# Antibody Fv variants against a bacterial carrier domain-containing protein

Target, a bacterial carrier domain-containing protein: MEQLDTTIFEALLAVAPEADPAALDPERPFRDQIDIDSVDFLNFVLGLEKRLNISVPDLEYPQLSTLAGCRAFLARAVESC

Starting Fv (chains H: and L:, each numbered sequentially; target residues take no prefix): VH: QVQLQESGPGLVKPSETLSLTCTVSGFSVSSYELHWVRQAPGKGLEWLGVIDKKRPSTYNTPFTSRLTISVDTSKNQFSLKLSSVTAADTAVYYCARTEFLTFDHWGQGTLVTVSS VL: EIVLTQSPDFQSVTPKEKVTITCRASQSDFWLVHWYQQKPDQSPKLLIKHTTVLESGIPSRFSGSGSGTDFTLTINSLEAEDAATYYCQQVGPGSITFGQGTKLEIK

In silico complex, binder last:
Amino acid sequence: MEQLDTTIFEALLAVAPEADPAALDPERPFRDQIDIDSVDFLNFVLGLEKRLNISVPDLEYPQLSTLAGCRAFLARAVESC
Amino acid sequence: QVQLQESGPGLVKPSETLSLTCTVSGFSVSSYELHWVRQAPGKGLEWLGVIDKKRPSTYNTPFTSRLTISVDTSKNQFSLKLSSVTAADTAVYYCARTEFLTFDHWGQGTLVTVSS
Amino acid sequence: EIVLTQSPDFQSVTPKEKVTITCRASQSDFWLVHWYQQKPDQSPKLLIKHTTVLESGIPSRFSGSGSGTDFTLTINSLEAEDAATYYCQQVGPGSITFGQGTKLEIK
């Protein structure tokens, strides 16, 4: 769990370096809390895929728009490996 | 050259099963998320469902009891079966693939008419 | 379920005019909208991906913008060949949704 949070925060800071991950509300969309655009979000998801060597299905992208959603998806993805 | 091509009967009787096949070339069915989308005459686009090698097929809610999407990797094809059809299922049926959330390639579409 | 509502449903337009088509999502945790052009008896053709990115081979008179629940497709100087039906699309939780379409005709 701490390793997943570290990976999520690294991927997020790579596209939004001014973000403070500790200040995020886990249940609110990233776009409502930090300055990222649609290209930044796409690069965030691609960054997660690369760091974790996983493939995110298109229908799961919306779940990754919140910290809580990222935690839930990645916990499932790691568990099924 | 990426291509998708739909094939199957153009006429289906009510209460029977509509069955279509999409033959793809230029890529492997196992490498992309693959979809069926339909368009009733004069109407808009309606997403039916997706098949992905890593996850079970997902279907649009109205179709969950009638729709099956399957893949045949040896033939590089994927297929649609829609049971218990009515005239409301008359439409042009497209197979398509997505990459990064967008439908980047579509088949030419095939009209299926449901009529007695 | 996400519903995408386009406006207008239909518009008769004059060449060289600027045309704006809107797409409103009923809810959105996700701000990526894509735009397609469909001419009669043809398959849809991708124009704009990821809200703002022009697909390769698409004329620069097309552009996309938006955030939150409100998105737009703009044709900056309409040409006769742009007469078509336009659809917005979004990936939502467990589903993919298209707007109902906007038909543009030339006056």
């Amino acid at each position: 769990m701490e390793q997943l949070d570290t990976t999520i925060f690294e991927a997020l800071l790579a596209v939004a370096p001014e973000a403070d991950p500790a200040a995020l509300d886990p249940e609110r969309p990233f776009r409502d809390q930090i300055d990222i655009d649609s290209v930044d979000f796409l690069n965030f998801v691609l960054g997660l895929e690369k760091r974790l060597n996983i493939s995110v299905p298109d229908l799961e992208y919306p779940q990754l728009s919140t910290l809580a959603g990222c935690r839930a998806f990645l916990a499932r993805a790691v568990e099924s490996c | 050259q990426v291509q998708l091509q739909e094939s199957g009967p153009g006429l289906v009787k009510p209460s029977e099963t509509l069955s279509l096949t999409c033959t793809v070339s230029g890529f492997s069915v196992s490498s992309y998320e693959l979809h069926w989308v339909r368009q009733a005459p004069g109407k808009g686009l309606e997403w039916l469902g997706v098949i992905d090698k890593k996850r079970p097929s997902t279907y649009n809610t109205p179709f969950t009891s009638r729709l099956t999407i399957s893949v045949d990797t040896s033939k590089n094809q994927f297929s649609l079966k829609l049971s218990s059809v009515t005239a409301a299922d008359t439409a042009v049926y497209y197979c398509a693939r997505t990459e990064f959330l967008t439908f980047d390639h579509w088949g030419q579409g095939t009209l299926v008419t449901v009529s007695s | 379920e996400i519903v995408l509502t386009q406006s207008p449903d239909f518009q008769s337009v004059t060449p060289k005019e600027k045309v704006t088509i809107t797409c409103r999502a009923s809810q959105s945790d996700f701000w990526l909208v894509h735009w397609y052009q469909q001419k009669p008896d043809q398959s849809p053709k991708l124009l704009i991906k990821h809200t703002t990115v022009l697909e390769s081979g698409i004329p620069s008179r097309f552009s996309g913008s938006g955030s939150g629940t409100d998105f737009t497709l703009t044709i900056n100087s309409l040409e006769a060949e742009d007469a078509a039906t336009y659809y917005c699309q979004q990936v939502g939780p467990g589903s993919i949704t298209f707007g109902q379409g906007t038909k543009l005709e030339i006056k």

All structures and binding outcomes here are computed predictions, and none has been checked by experiment.

## L:W31R + L:V91S

L:Trp31 in CDR-L1 lies against target Arg31, Ile36, Asp37, Ser38 and Phe41, while L:Val91 in CDR-L3 meets Leu59 and Pro62. Does L:W31R + L:V91S improve affinity for the target?

Prediction: No, affinity is expected to drop. The variant has no reliable modelled placement, so its contacts are unknown. Losing nonpolar surface is a plausible cause, though neither replacement can be singled out. The starting design remains the parent, the best design so far.

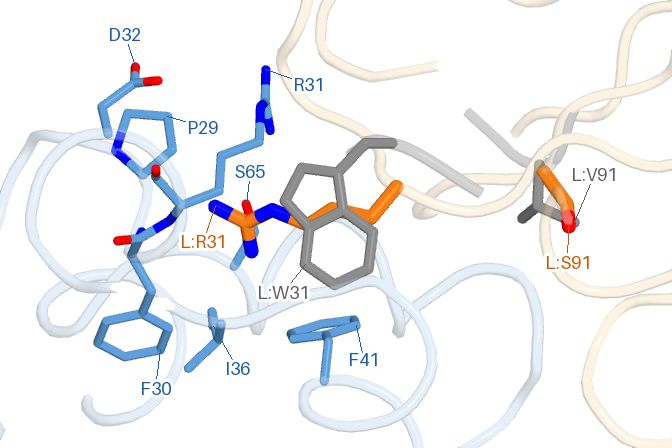
L:W31R + L:V91S laid onto the parent's pose near target Pro29, Phe30, Arg31, Asp32, Ile36, Phe41 and Ser65, with old side chains gray, new ones orange and target residues blue. Throughout, dashed lines are the polar contacts of just the one model drawn; only those that persist from model to model count as bonds in the text.

## L:L32F

L:Leu32 in CDR-L1 rests against target Ser38. Would L:L32F compromise the binder's hold?

Prediction: Unlikely; the modelled hold stays about the same. L:Phe32 keeps Ser38 and reaches Leu42, and L:Trp31 gains a hydrogen bond to Ser65. These extra contacts bring no evident benefit, and the parent is kept.

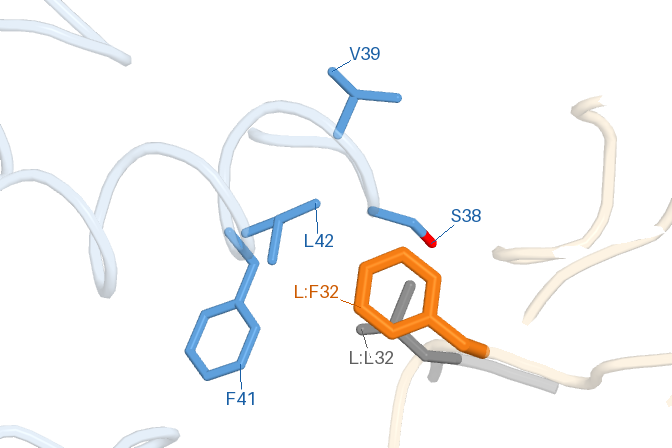
L:L32F beside target Ser38, Val39, Phe41 and Leu42.

## L:V53T

L:Val53 in CDR-L2 has no consistent contact with the target. Would L:V53T hurt the binder's grip?

Prediction: No, predicted binding holds steady. Threonine also stays clear of the target, which probably explains why exchanging a methyl group for a hydroxyl matters little. The replacement is not carried forward.

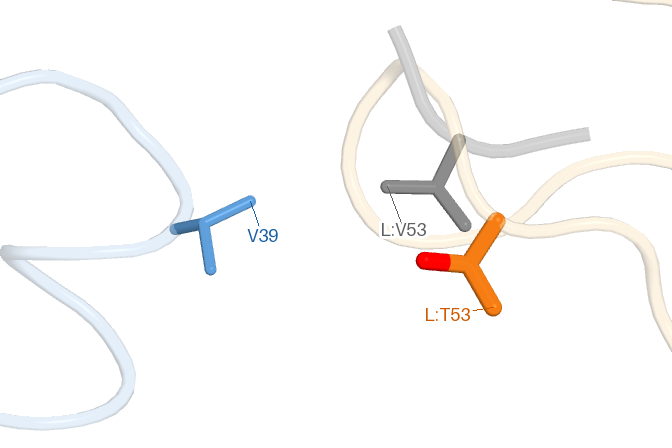
L:V53T with target Val39.

## H:L101P

H:Leu101 in CDR-H3 sits against target Asp58 and Tyr61, and its backbone hydrogen-bonds to Asp58. Does H:L101P favour or disfavour binding?

Prediction: It is expected to do neither. Proline touches both residues but, having no backbone NH, loses the hydrogen bond. The bond from the L:Ser28 backbone to target Arg31 also goes. Both seem dispensable in this setting, and the parent stands.

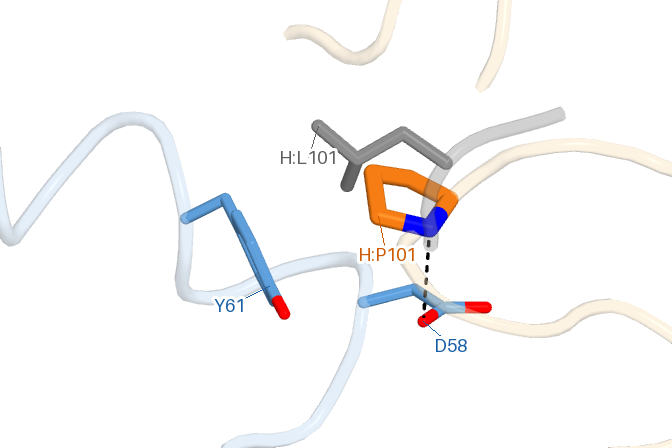
H:L101P beside target Asp58 and Tyr61.

## H:P56K

H:Pro56 in CDR-H2 makes no lasting contact with the target. Does H:P56K improve affinity?

Prediction: Yes, predicted affinity improves greatly. The contacts do not explain it: H:Lys56 also stays off the target, H:Arg55 leaves Pro57, and H:Leu101 loses its backbone bond to Asp58. Removing proline may relax the loop, or a positive charge may suit this acidic target. This variant becomes the parent.

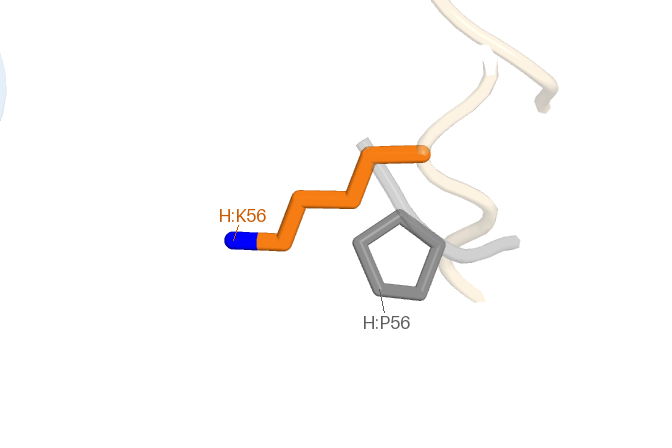
H:P56K, with no target residue near enough to be drawn.

## H:E33L + L:S28K

H:Glu33 in CDR-H1 lies against target Pro57 and Asp58 and hydrogen-bonds to the Asp58 backbone, despite their like charges. In CDR-L1, the L:Ser28 backbone bonds to target Arg31. Would H:E33L + L:S28K compromise the hold?

Prediction: Yes, the computed hold is severely compromised, and no dependable bound arrangement emerges. Leucine cannot make glutamate's side-chain hydrogen bond, and lysine may be repelled by Arg31, so either could contribute. The parent is unchanged.

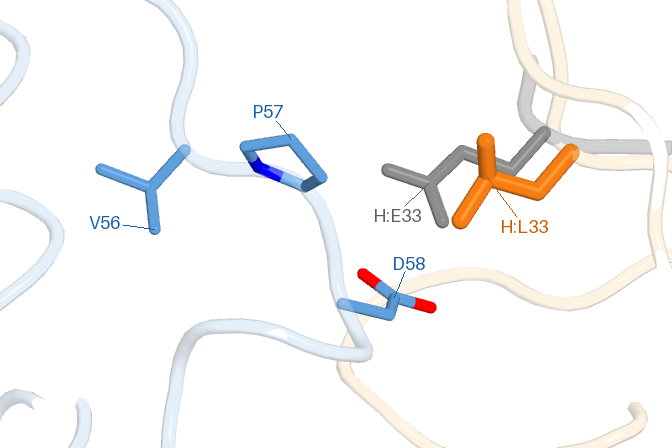
H:E33L with target Val56, Pro57 and Asp58.

## H:F100H + L:W31F

H:Phe100 in CDR-H3 touches target Leu46, and L:Trp31 in this parent meets Arg31, Asp37, Ser38 and Phe41. Would H:F100H + L:W31F hurt the grip?

Prediction: No, it is expected to improve it. H:His100 reaches both Leu42 and Leu46, while L:Phe31 keeps tryptophan's partners and adds a backbone hydrogen bond to Ser38. L:Thr51 also bonds to Ser38, and H:Leu101 regains its bond to Asp58, although H:Trp47 and L:Ile96 leave Leu59.

Smaller rings may let the loops settle into better hydrogen-bonding positions, but the credit belongs to the pair. Both replacements enter the parent.

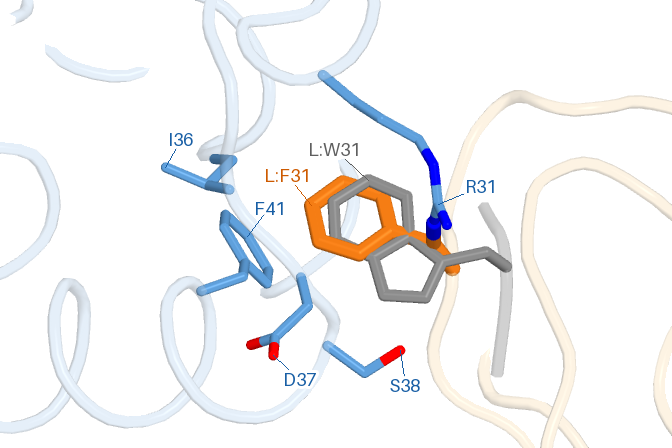
L:W31F among target Arg31, Ile36, Asp37, Ser38 and Phe41.

## H:R55G

H:Arg55 in CDR-H2 has no persistent target contact in this parent. Does H:R55G favour or disfavour binding?

Prediction: Neither; modelled binding is about the same. Glycine finds no partner either, which suggests that the arginine side chain contributes little at this stage. The parent keeps H:Arg55.

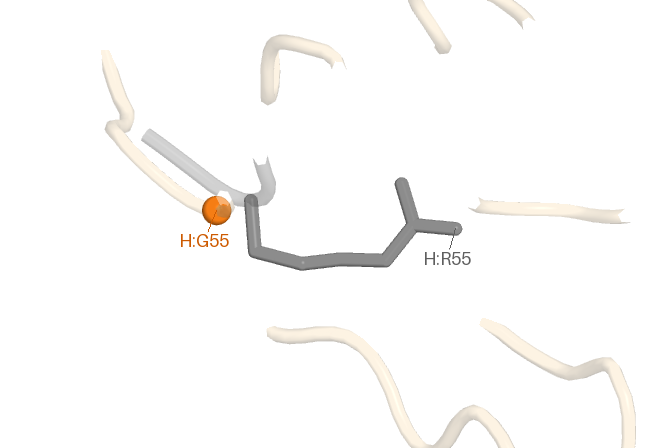
H:R55G, with no target residue close enough to show.

## L:G92Q

L:Gly92 in CDR-L3 only grazes target Leu59 and Pro62. Does L:G92Q improve affinity?

Prediction: No, predicted affinity is steady. Glutamine brushes the same residues just as lightly, so this flexible polar side chain seems to be accommodated without adding anything useful. The parent is retained.

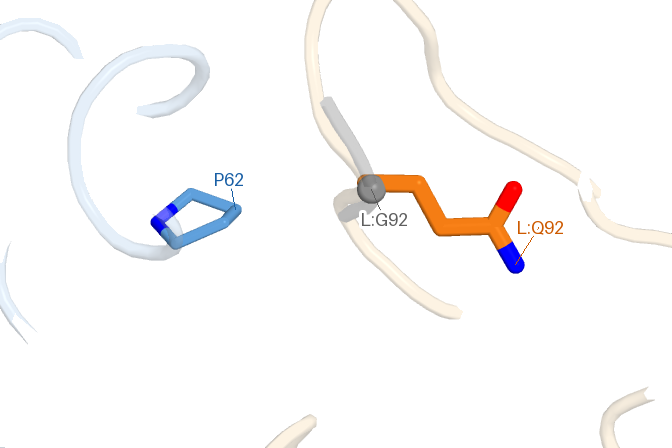
L:G92Q near target Pro62.

## H:E33V

H:Glu33 still contacts target Pro57 and Asp58 and bonds to the Asp58 backbone. Would H:E33V compromise the hold?

Prediction: Yes, the hold is expected to weaken sharply. Valine makes no stable target contact, and H:Lys53 loses a hydrogen bond to Ser55. New contacts from L:Phe30 to Phe41 and Tyr61, and from L:Ile96 to Leu59, do not compensate. The site probably needs glutamate's reach and hydrogen-bond acceptor, both of which valine lacks. The parent stays.

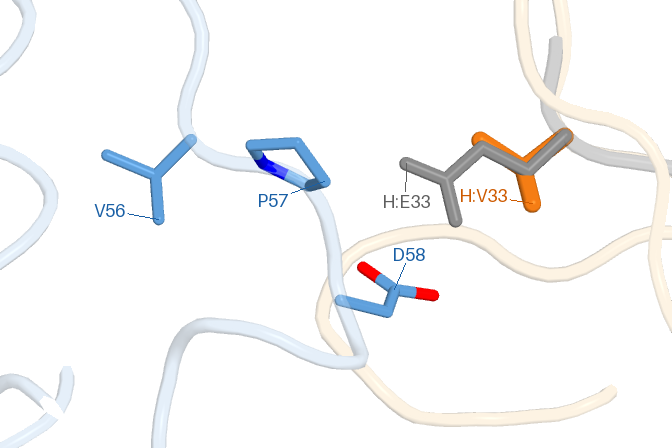
H:E33V with target Val56, Pro57 and Asp58.

## H:E33F + L:T52I

H:Glu33 engages target Pro57 and Asp58, whereas L:Thr52 in CDR-L2 only skims Val39. Would H:E33F + L:T52I hurt the grip?

Prediction: Yes, predicted binding weakens. H:Phe33 lies against Val56 and Pro57 without bonding to Asp58, and L:Ile52 has no regular partner. L:Phe31 loses target Arg31, Asp37 and Ser38. Meanwhile H:Trp47 meets Leu59, H:His100 bonds to Glu49, and L:Phe30 touches target Phe30.

The ring's packing may only partly replace glutamate's hydrogen bond, though the effects of the two replacements cannot be separated. Neither is kept.

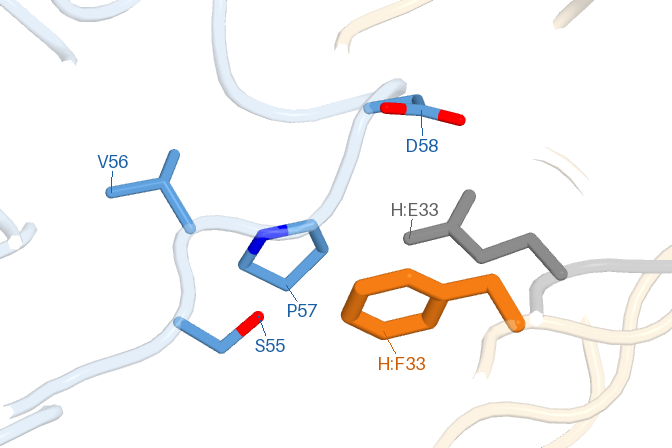
H:E33F with target Ser55, Val56, Pro57 and Asp58.

## L:L32N

In this parent, L:Leu32 presses against target Ser38 and Phe41. Does L:L32N favour or disfavour binding?

Prediction: It is computed to favour binding. Asparagine only brushes Ser38, so added contact is not the explanation. Since phenylalanine here makes little difference in the starting design, hydrophobic bulk seems unnecessary, and a small polar group may sit more comfortably beside the serine. This variant becomes the parent.

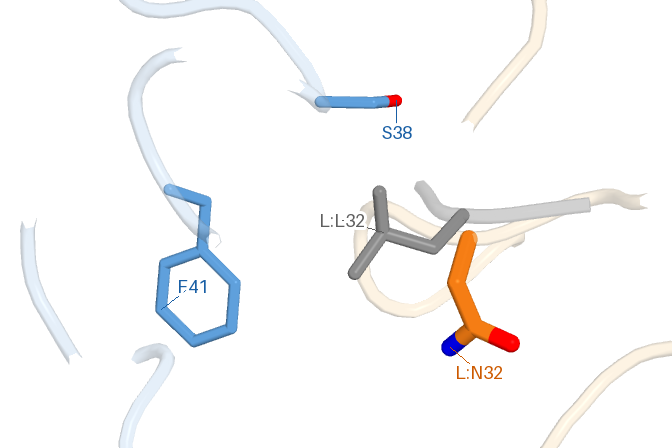
L:L32N beside target Ser38 and Phe41.

## H:E33R

H:Glu33 touches target Pro57 and bonds to the Asp58 backbone, which places its negative charge near that of Asp58. Does the charge reversal H:E33R improve affinity?

Prediction: No, expected affinity drops steeply, and the variant cannot be placed on the target with confidence. Arginine offers a complementary charge, but its side chain is longer and cannot accept a hydrogen bond as glutamate does. Fit and bonding probably outweigh charge here. The parent is kept.

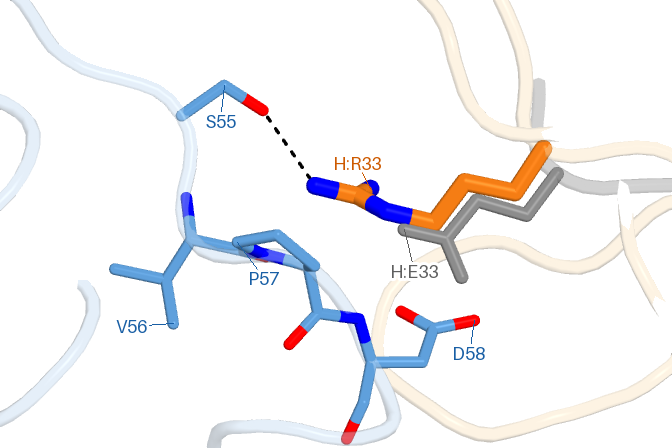
H:E33R with target Ser55, Val56, Pro57 and Asp58.

## H:H100W

H:His100 in CDR-H3 now rests on target Leu42. Would H:H100W compromise the hold?

Prediction: Yes, the modelled hold is far weaker. Tryptophan touches Leu46 as well as Leu42, but neighbouring H:Leu101 loses its backbone bond to Asp58. That bond is lost without harm in other variants, so a likelier cause is that the bulky double ring disturbs how the loop sits. The parent keeps histidine.

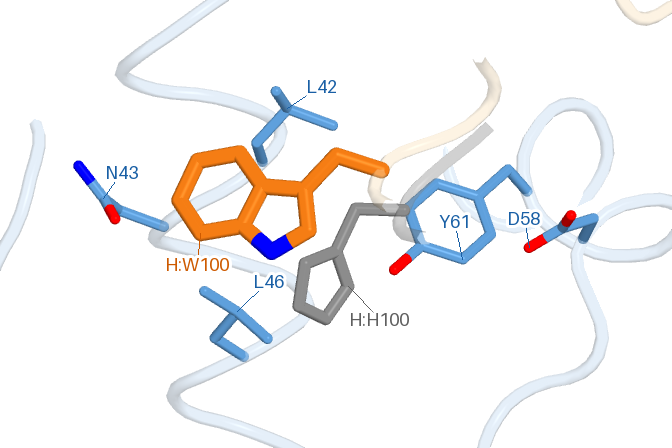
H:H100W among target Leu42, Asn43, Leu46, Asp58 and Tyr61.

## L:G94W

L:Gly94 in CDR-L3 makes only glancing contact with target Leu59. Would L:G94W hurt the grip?

Prediction: Yes, it is predicted to weaken binding. Despite its size, tryptophan merely skims Leu59 and Glu60. It may cost the loop a backbone shape that glycine allows, while burying little in return. The replacement is dropped.

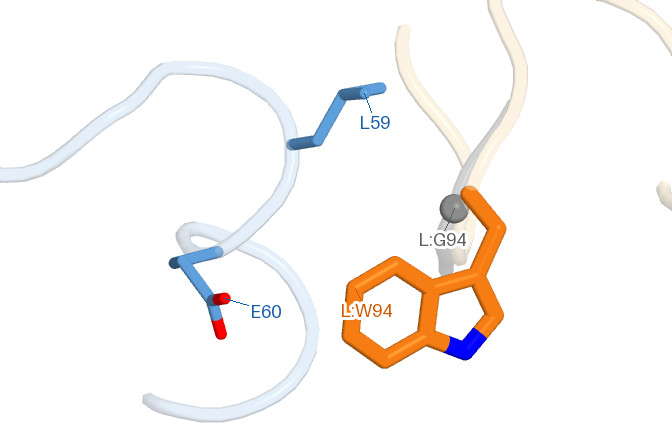
L:G94W near target Leu59 and Glu60.

## L:G92L

L:Gly92 remains at the fringe of target Leu59 and Pro62. Does L:G92L favour or disfavour binding?

Prediction: It is expected to disfavour binding. Leucine touches those residues just as faintly, and L:Ile96 gains contact with Leu59, so the contacts give no clear reason. Glutamine is tolerated in an earlier parent, which points to leucine's branching or hydrophobicity more than to the loss of glycine. The parent stands.

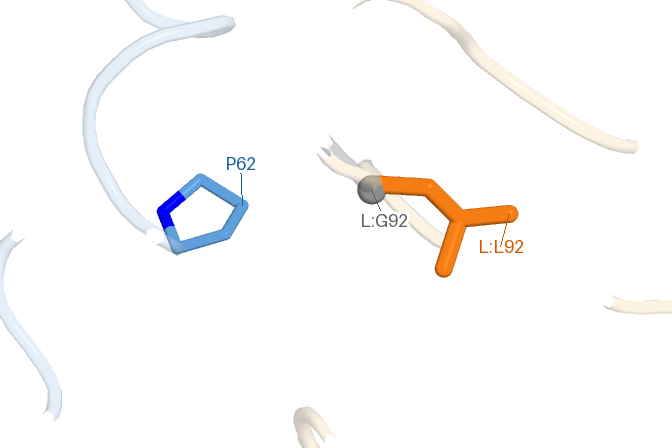
L:G92L near target Pro62.

## The resulting design

The best design overall carries H:P56K + H:F100H + L:W31F + L:L32N. Its predicted binding is far better than that of the starting Fv, and its interface is modelled with confidence.

Final sequence: VH: QVQLQESGPGLVKPSETLSLTCTVSGFSVSSYELHWVRQAPGKGLEWLGVIDKKRKSTYNTPFTSRLTISVDTSKNQFSLKLSSVTAADTAVYYCARTEHLTFDHWGQGTLVTVSS VL: EIVLTQSPDFQSVTPKEKVTITCRASQSDFFNVHWYQQKPDQSPKLLIKHTTVLESGIPSRFSGSGSGTDFTLTINSLEAEDAATYYCQQVGPGSITFGQGTKLEIK

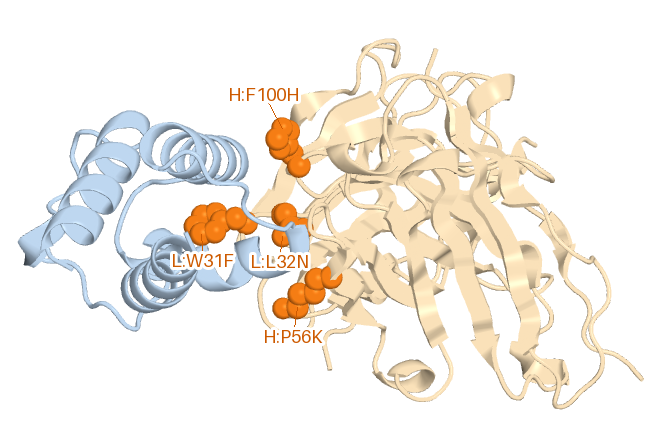
The whole final complex, with the target pale blue, the binder pale orange and the side chains that differ from the start as orange spheres.

## What this target wants from a binder

The predictions favour hydrogen bonds around target Asp58, supplied by H:Glu33, H:Thr98 and the H:Leu101 backbone. H:Glu33 is the clearest requirement, since every variant that replaces it fares worse. Nearby, H:Thr58, H:Leu101, L:Phe30, L:Val91 and L:Pro93 cover the largely nonpolar patch of Leu59, Tyr61 and Pro62.

Around target Ser38, Phe41 and Leu42, they favour modest rings with polar neighbours: L:Phe31 and H:His100 as a pair, along with L:Asn32. In the final model, L:Thr51 bonds to Ser38, L:His50 rests on Leu42, and L:Asp29 forms a salt bridge with target Arg31. Away from direct contact, lysine is strongly preferred to proline at H:56.

The predictions argue against hydrophobic or positive residues at H:33, tryptophan at H:100 or L:94, leucine at L:92, and the combination L:W31R + L:V91S. On this surface, a larger side chain that touches more of the target does not by itself bring better predicted binding.